# Side-chain swaps in a nanobody against a DprA winged helix protein

The target is a DprA winged helix domain-containing protein from Rhizobiaceae.

Target sequence: MDRFAETEIALLERLRSLKASPDMSINLLDIHAPLDAAGFSTDEVTAVLNALEQDKIAAFIPGRRLLILKELPEA

Starting nanobody, numbered sequentially: QVQLQESGGGLVQAGGSLRLSCKASGIISSIILTTWYRQAPGKERELVALINDDGETMTVDSVKGRFTISRDNVQNTVYLEMNNLKPEDTAVYYCNAQLYDGKTHYWGQGTQVTVSS

In silico complex, binder last:
């Protein structure tokens, strides 16, 4: 399993623990800080978040927040 | 509780303009994000534009340069100014207000925008 896939699993587990669902927004610090403590850098997590945005599952919005647009994929 | 009332939709020819309004009432001081979505028949609801409590805005690429979002804090109304409308903009437009917890949100009833060619 490559590093992107490991980071994706960790990110999706974090989002599930936050009860992320469509139309919810999340402070990016609540995503990055716990994942950084678990060894996933901001750059690694951002790469996965960019993929979620490209797939229109989430969107970066002003105020350092992530808006959830669709149900999260299953890990 | 927050109530949202949308207005300003209607029928317009391609190239025309409309201004949608989303008036908020009730306990509105906790709103941190107001978002316009749209849904065309047979399609999924999609993000259009948003404005946060600091007045920062975002519009999606498909409407960038044509749509502008703004807020009047005296009237507690968020506007979506739509210019150079195209048939693909035809949809029901919904406003959504989200409270600072990131979870609690309220929807308007929707307003129909129909762009004829």
């Amino acid at each position: 399993m490559d590093r992107f896939a490991e980071t994706e699993i960790a990110l999706l587990e974090r989002l599930r623990s936050l009860k992320a669902s469509p139309d919810m927004s999340i402070n990016l610090l609540d995503i990055h800080a716990p994942l950084d403590a678990a060894g996933f850098s901001t750059d690694e997590v951002t790469a996965v978040l960019n993929a979620l945005e490209q797939d229109k599952i989430a969107a970066f919005i002003p105020g350092r927040r992530l808006l959830i647009l669709k149900e999260l994929p299953e890990a | 509780q927050v109530q949202l009332q949308e207005s300003g939709g209607g029928l317009v020819q391609a190239g025309g303009s409309l201004r949608l309004s989303c008036k908020a009432s009730g306990i509105i001081s906790s709103i941190i994000l107001t978002t316009w979505y749209r849904q065309a028949p047979g399609k999924e609801r999609e993000l259009v534009a948003l404005i946060n409590d600091d007045g920062e805005t975002m519009t999606v690429d498909s409407v960038k340069g044509r749509f502008t979002i703004s807020r009047d804090n005296v009237q507690n109304t968020v506007y979506l100014e739509m210019n150079n409308l195209k048939p693909e903009d035809t949809a029901v437009y919904y406003c959504n207000a989200q409270l600072y917890d990131g979870k609690t949100h309220y929807w308007g009833q929707g307003t129909q925008v129909t762009v004829s060619s």

All structures and binding effects here are computed, and only experiments could confirm them.

## 1. E56F

Problem: E56 in the binder's CDR2 rests against target P62. What happens when it becomes phenylalanine?

Solution: The design is far inferior by the score, so the starting sequence remains the working design. No reliable binding pose emerges. Aromatic rings often stack well on proline, but this one may not fit.

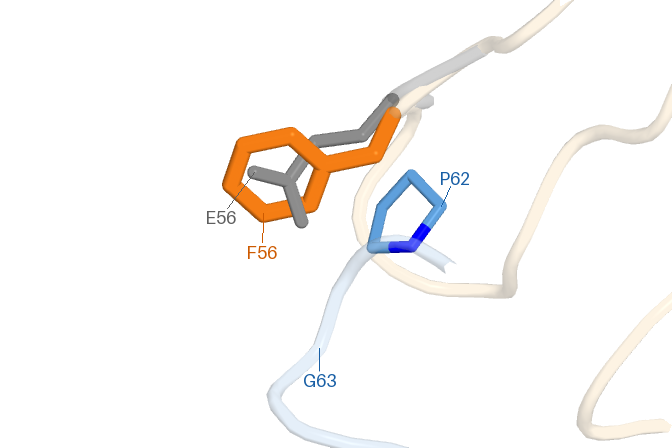
E56F laid onto the earlier pose near target P62 and G63, with the old side chain gray, the new one orange and target residues blue. These views use one predicted model apiece and draw its polar contacts as dashes; only those that persist from model to model count as bonds in the text.

## 2. I32L and T34M

Problem: In CDR1, I32 lies against target R65, while T34 has no lasting contact. How do leucine and methionine compare?

Solution: The pair is superior by the score and enters the working design. L32 still meets R65, M34 finds no steady partner, and binder Q98 loses its hydrogen bond to the target S25 backbone. These contacts do not explain the gain.

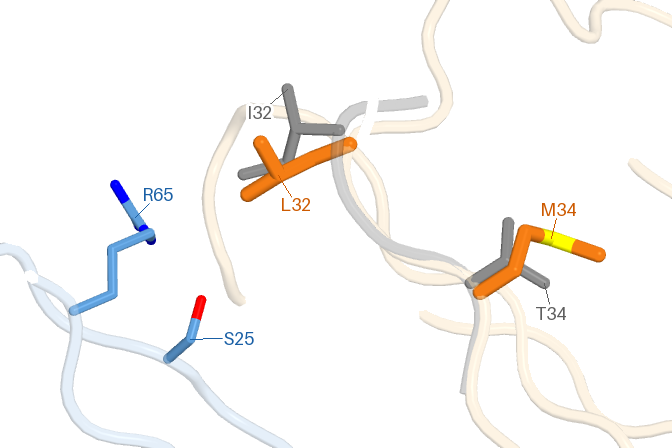
I32L and T34M, with target S25 and R65.

## 3. L33D

Problem: CDR1's L33 makes a nonpolar contact with target I61. What does a negative charge do here?

Solution: By the score the designs are about level, and L33 stays. D33 forms a salt bridge with target R65, which plausibly offsets the lost packing.

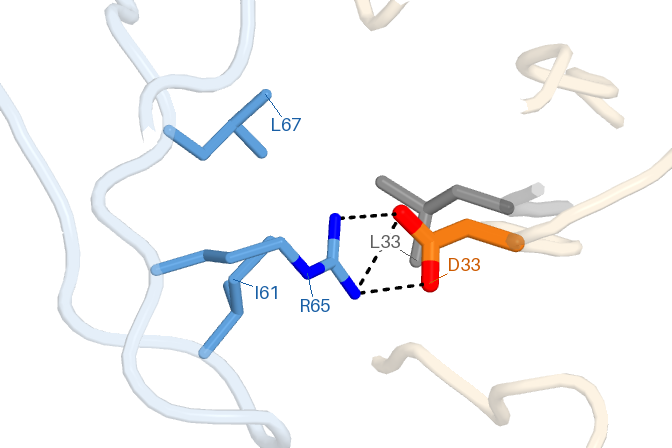
L33D among target I61, R65 and L67.

## 4. N52Y and G102L

Problem: N52 in CDR2 grazes target P62 and G63, and G102 in CDR3 shares a backbone-to-backbone hydrogen bond with target S25. What if both grow larger?

Solution: The result is far inferior by the score, with no convincing pose. Crowding is a possible cause, at either site or both.

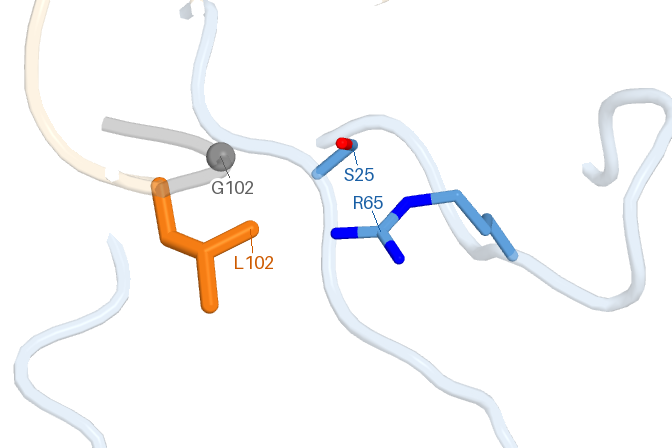
G102L laid onto the earlier pose beside target S25 and R65.

## 5. G102R

Problem: How does arginine fare as a lone swap for G102, the backbone partner of target S25?

Solution: It is far inferior by the score, and the nanobody's placement becomes uncertain. Pairing with the target strand may require glycine's small size or its unusual backbone freedom.

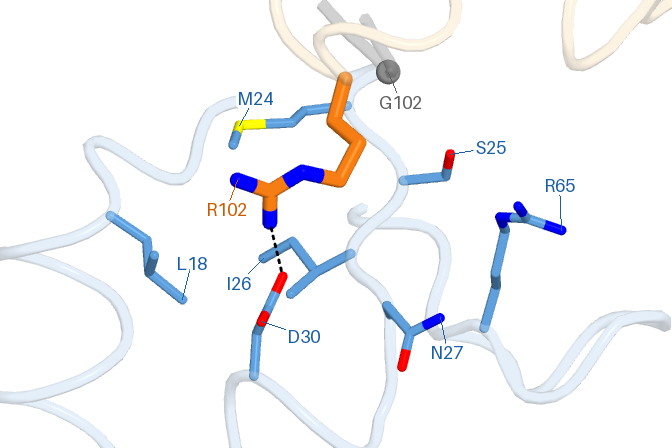
G102R, with target residues including M24, S25, D30 and R65.

## 6. M58V

Problem: M58 in CDR2 leans on target P62. What follows from a swap to valine?

Solution: By the score, this design is far inferior. It has no dependable pose, perhaps because short, branched valine cannot reach where flexible methionine does.

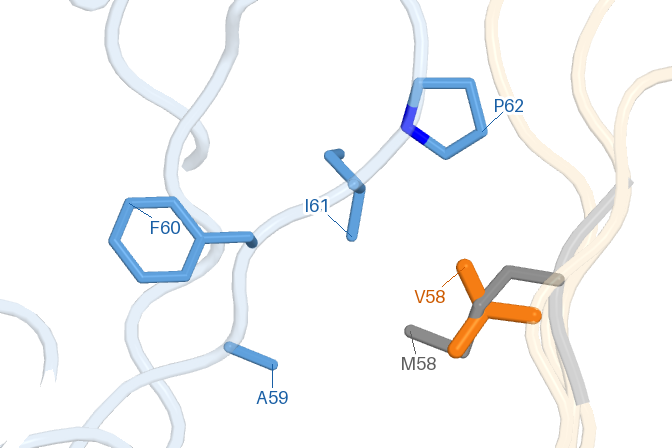
M58V beside target A59, F60, I61 and P62.

## 7. L32I

Problem: Binder L32 touches target R65. What if it returns to isoleucine while M34 stays?

Solution: The reversal is inferior by the score. I32 still touches R65, binder M58 gains contact with target I61, and binder Q98 presses against target S25 and again bonds to its backbone. Leucine thus matters in its own right alongside M34, possibly through its shape, though the contacts do not show why.

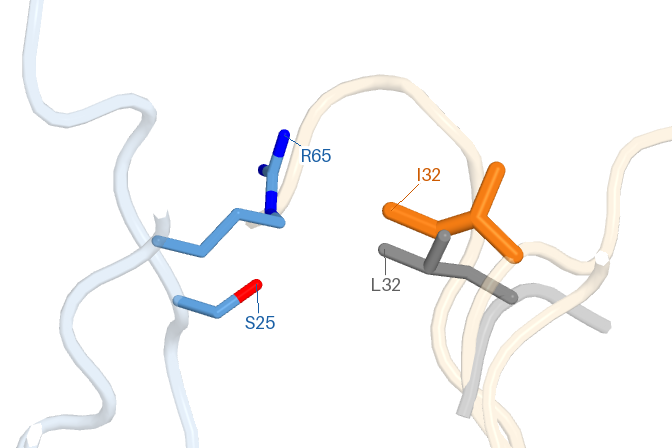
L32I, with target S25 and R65.

## 8. N52W

Problem: Binder N52 only brushes target P62 and G63. What does tryptophan do in its place?

Solution: It makes the design far inferior by the score and leaves no trustworthy pose. There is probably too little room for a large ring beside this target loop, which would also fit design 4.

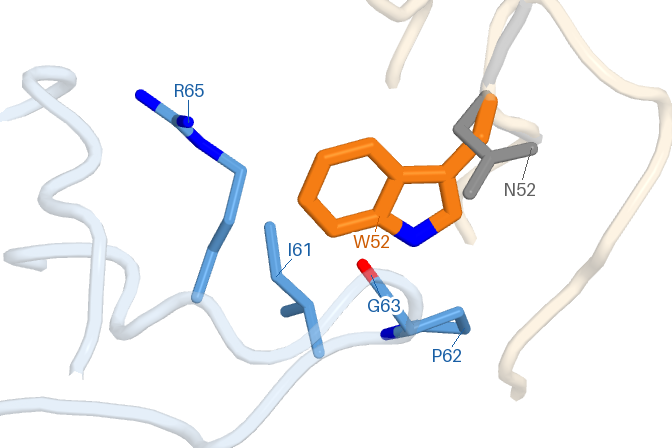
N52W laid onto the earlier pose near target I61, P62, G63 and R65.

## 9. G102S

Problem: Binder G102 bonds to target S25 through its backbone. How does a side chain as small as serine's compare?

Solution: Serine too is far inferior by the score. S102 hydrogen-bonds to target R65, and binder Q98 adds contacts with target M24 and S25, but the backbone pairing at position 102 is gone. That pairing, or the loop shape behind it, seems worth more than the additions.

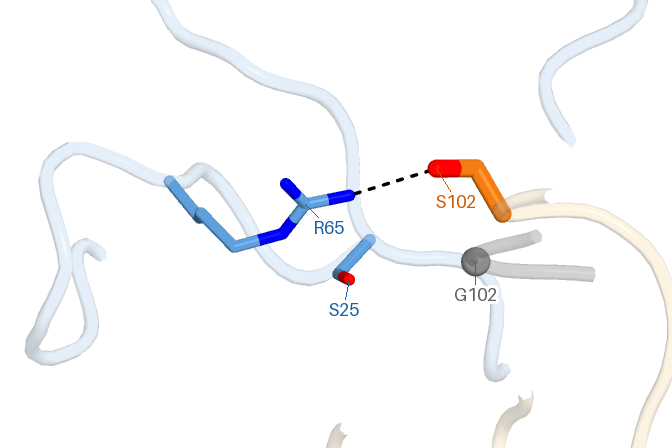
G102S near target S25 and R65.

## 10. L33F and E56N

Problem: Binder L33 sits against target I61, and binder E56 against target P62. What comes of a ring at the first site and a shorter, neutral amide at the second?

Solution: Together they are far inferior by the score. With no credible pose and both swaps made at once, the effects of bulk and lost charge cannot be separated.

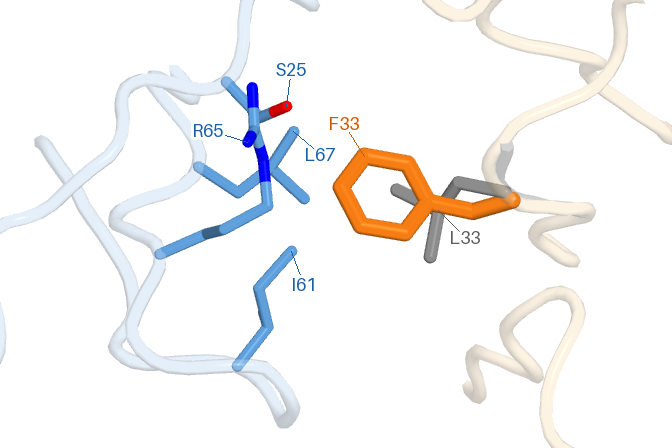
L33F laid onto the earlier pose among target S25, I61, R65 and L67.

## 11. L33G

Problem: What if binder L33, which contacts target I61, loses its side chain?

Solution: The design is far inferior by the score and cannot be placed reliably. Glycine offers neither leucine's packing nor aspartate's salt bridge, and it may also loosen CDR1.

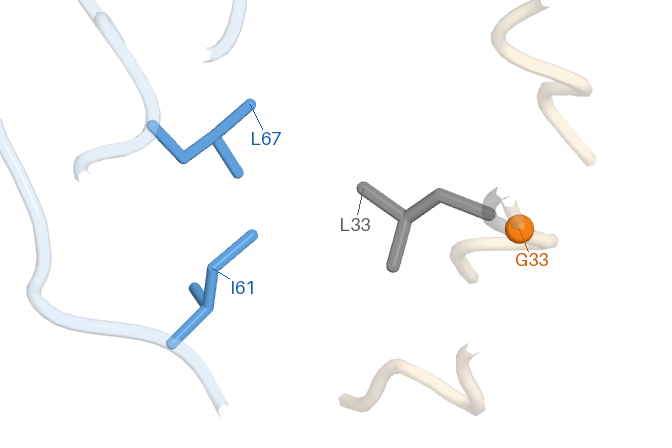
L33G laid onto the earlier pose near target I61 and L67.

## 12. M58L

Problem: Binder M58 meets target P62. How does leucine, of similar size, perform there?

Solution: Leucine is inferior by the score, although it touches both target I61 and P62. The loss is smaller than with valine, suggesting that reach helps and that an unbranched chain fits best.

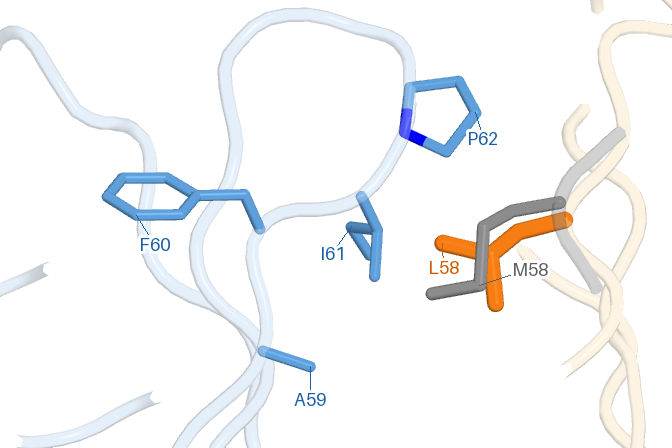
M58L beside target A59, F60, I61 and P62.

## 13. L33Y and G102E

Problem: Binder L33 contacts target I61, and binder G102 pairs with target S25. What happens with tyrosine and glutamate?

Solution: The combination is far inferior by the score, and its pose is unresolved. Losing G102 could suffice, given the lone swaps there, so tyrosine's own effect is unknown.

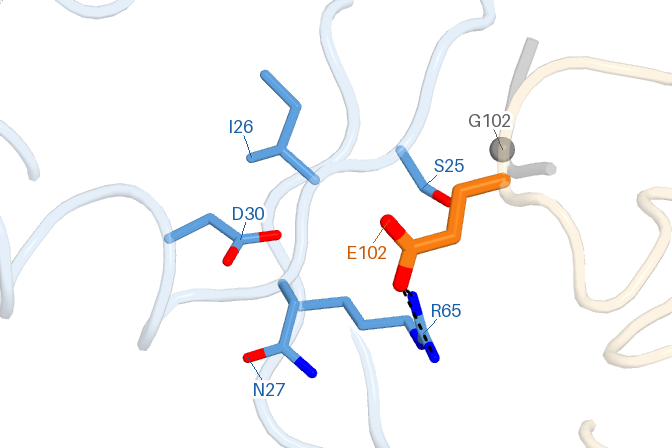
G102E, with target S25, I26, N27, D30 and R65.

## 14. Y100K

Problem: Y100 in CDR3 has no persistent target contact. What does lysine change?

Solution: The swap is superior by the score and joins the working design. K100 has no steady partner either, so contacts do not explain the gain. An effect on loop shape or overall charge is possible.

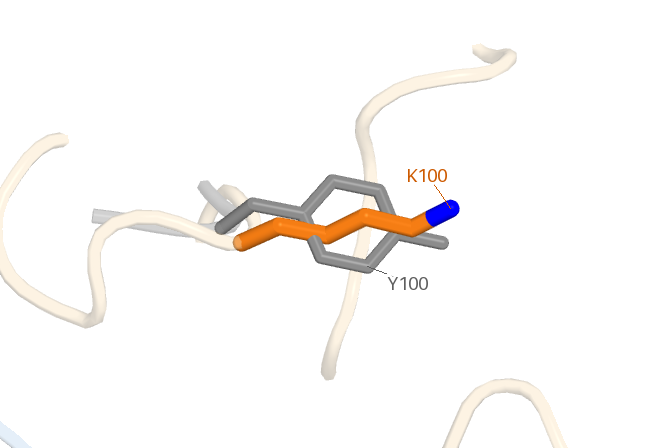
Y100K, with no target residue close enough to draw.

## 15. H105N

Problem: H105 in CDR3 rests on target D23. How does the smaller asparagine compare?

Solution: By the score it is far superior, and it is carried forward. N105 hydrogen-bonds to the D23 backbone, while in the binder's framework Y37 loses its hydrogen bond to D23 and W107 its packing there. A compact amide well placed against the backbone appears to outweigh both losses.

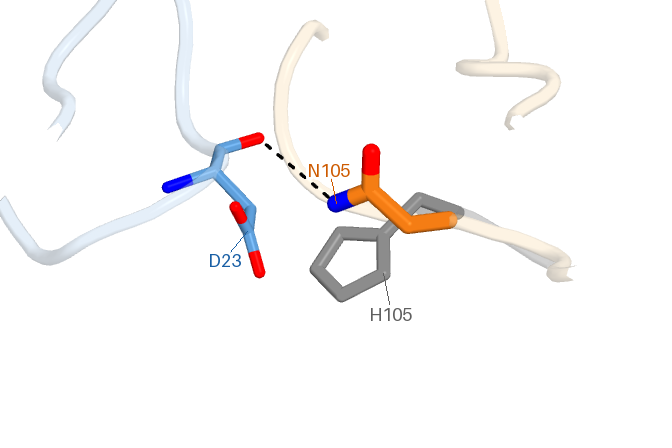
H105N beside target D23.

## 16. L50V

Problem: L50 in CDR2 lies across target I61 and P62. What does shortening it to valine do?

Solution: The score is essentially unchanged, and the working design keeps L50. V50 only skims those residues, so close packing here seems dispensable.

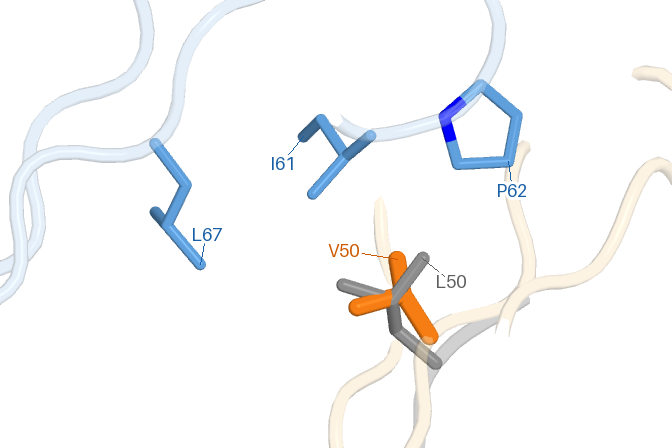
L50V near target I61, P62 and L67.

## 17. Q98E and K103R

Problem: In CDR3, Q98 hydrogen-bonds to target S25 and the target D23 backbone, while K103 lies against target M24. How do glutamate and arginine fare?

Solution: They are far inferior by the score and are not kept. E98 packs against S25 and bonds to it, backbone included, but loses the D23 bond. R103 keeps M24 and bonds to the target L18 backbone, and binder W107 touches D23 again. Charged glutamate cannot donate a hydrogen bond and may be repelled by acidic D23, though neither swap is tested alone.

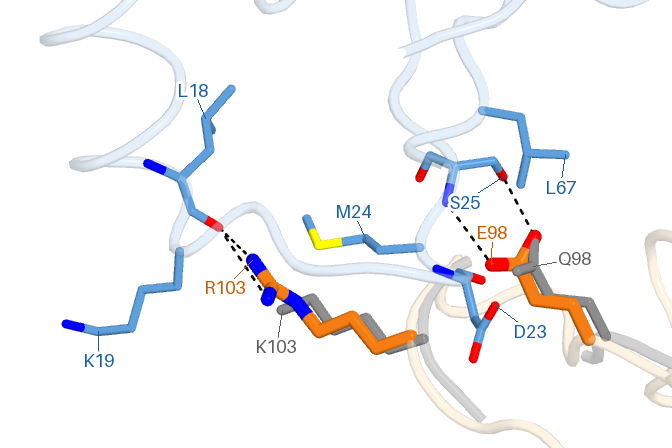
Q98E and K103R, with target residues including L18, D23, M24 and S25.

## What this target wants from a binder

The best design carries I32L, T34M, Y100K and H105N. It is far superior to the start by the score, and its interface is predicted with confidence.

Final sequence: QVQLQESGGGLVQAGGSLRLSCKASGIISSILLMTWYRQAPGKERELVALINDDGETMTVDSVKGRFTISRDNVQNTVYLEMNNLKPEDTAVYYCNAQLKDGKTNYWGQGTQVTVSS

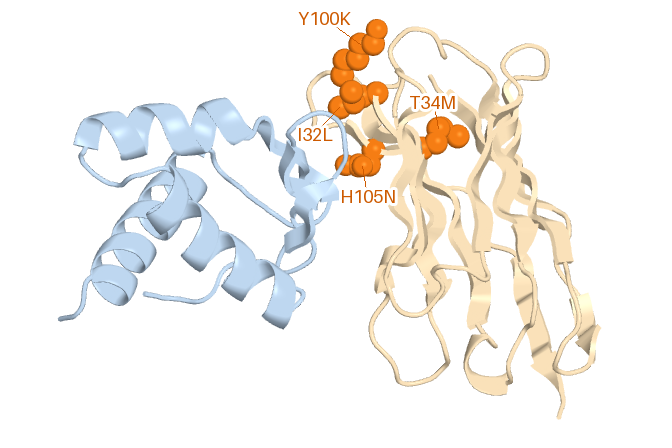
The whole final complex, with the target pale blue, the binder pale orange and side chains that differ from the start as orange spheres.

The predictions favor a CDR3 that hydrogen-bonds to the target strand from D23 to S25: glycine at 102 for backbone pairing, neutral amides at 98 and 105, and K103 against target M24.

Around target I61, P62 and R65, they favor packing from binder L32, L33, E56 and the flexible M58. Position 50 accepts leucine or valine, and position 33 can trade packing for a salt bridge. Lysine is preferred to tyrosine at 100 despite having no steady contact. The modelled framework adds salt bridges from E44 to target K70 and from R45 to target D23, plus L47 against target L67 and L69, though no swap tests these.

The predictions argue against replacing G102, putting large rings at 52 or 56, removing the side chain at 33, or using valine or leucine at 58. Extra contacts alone are a poor guide, since several designs gain them and still lose in predicted binding.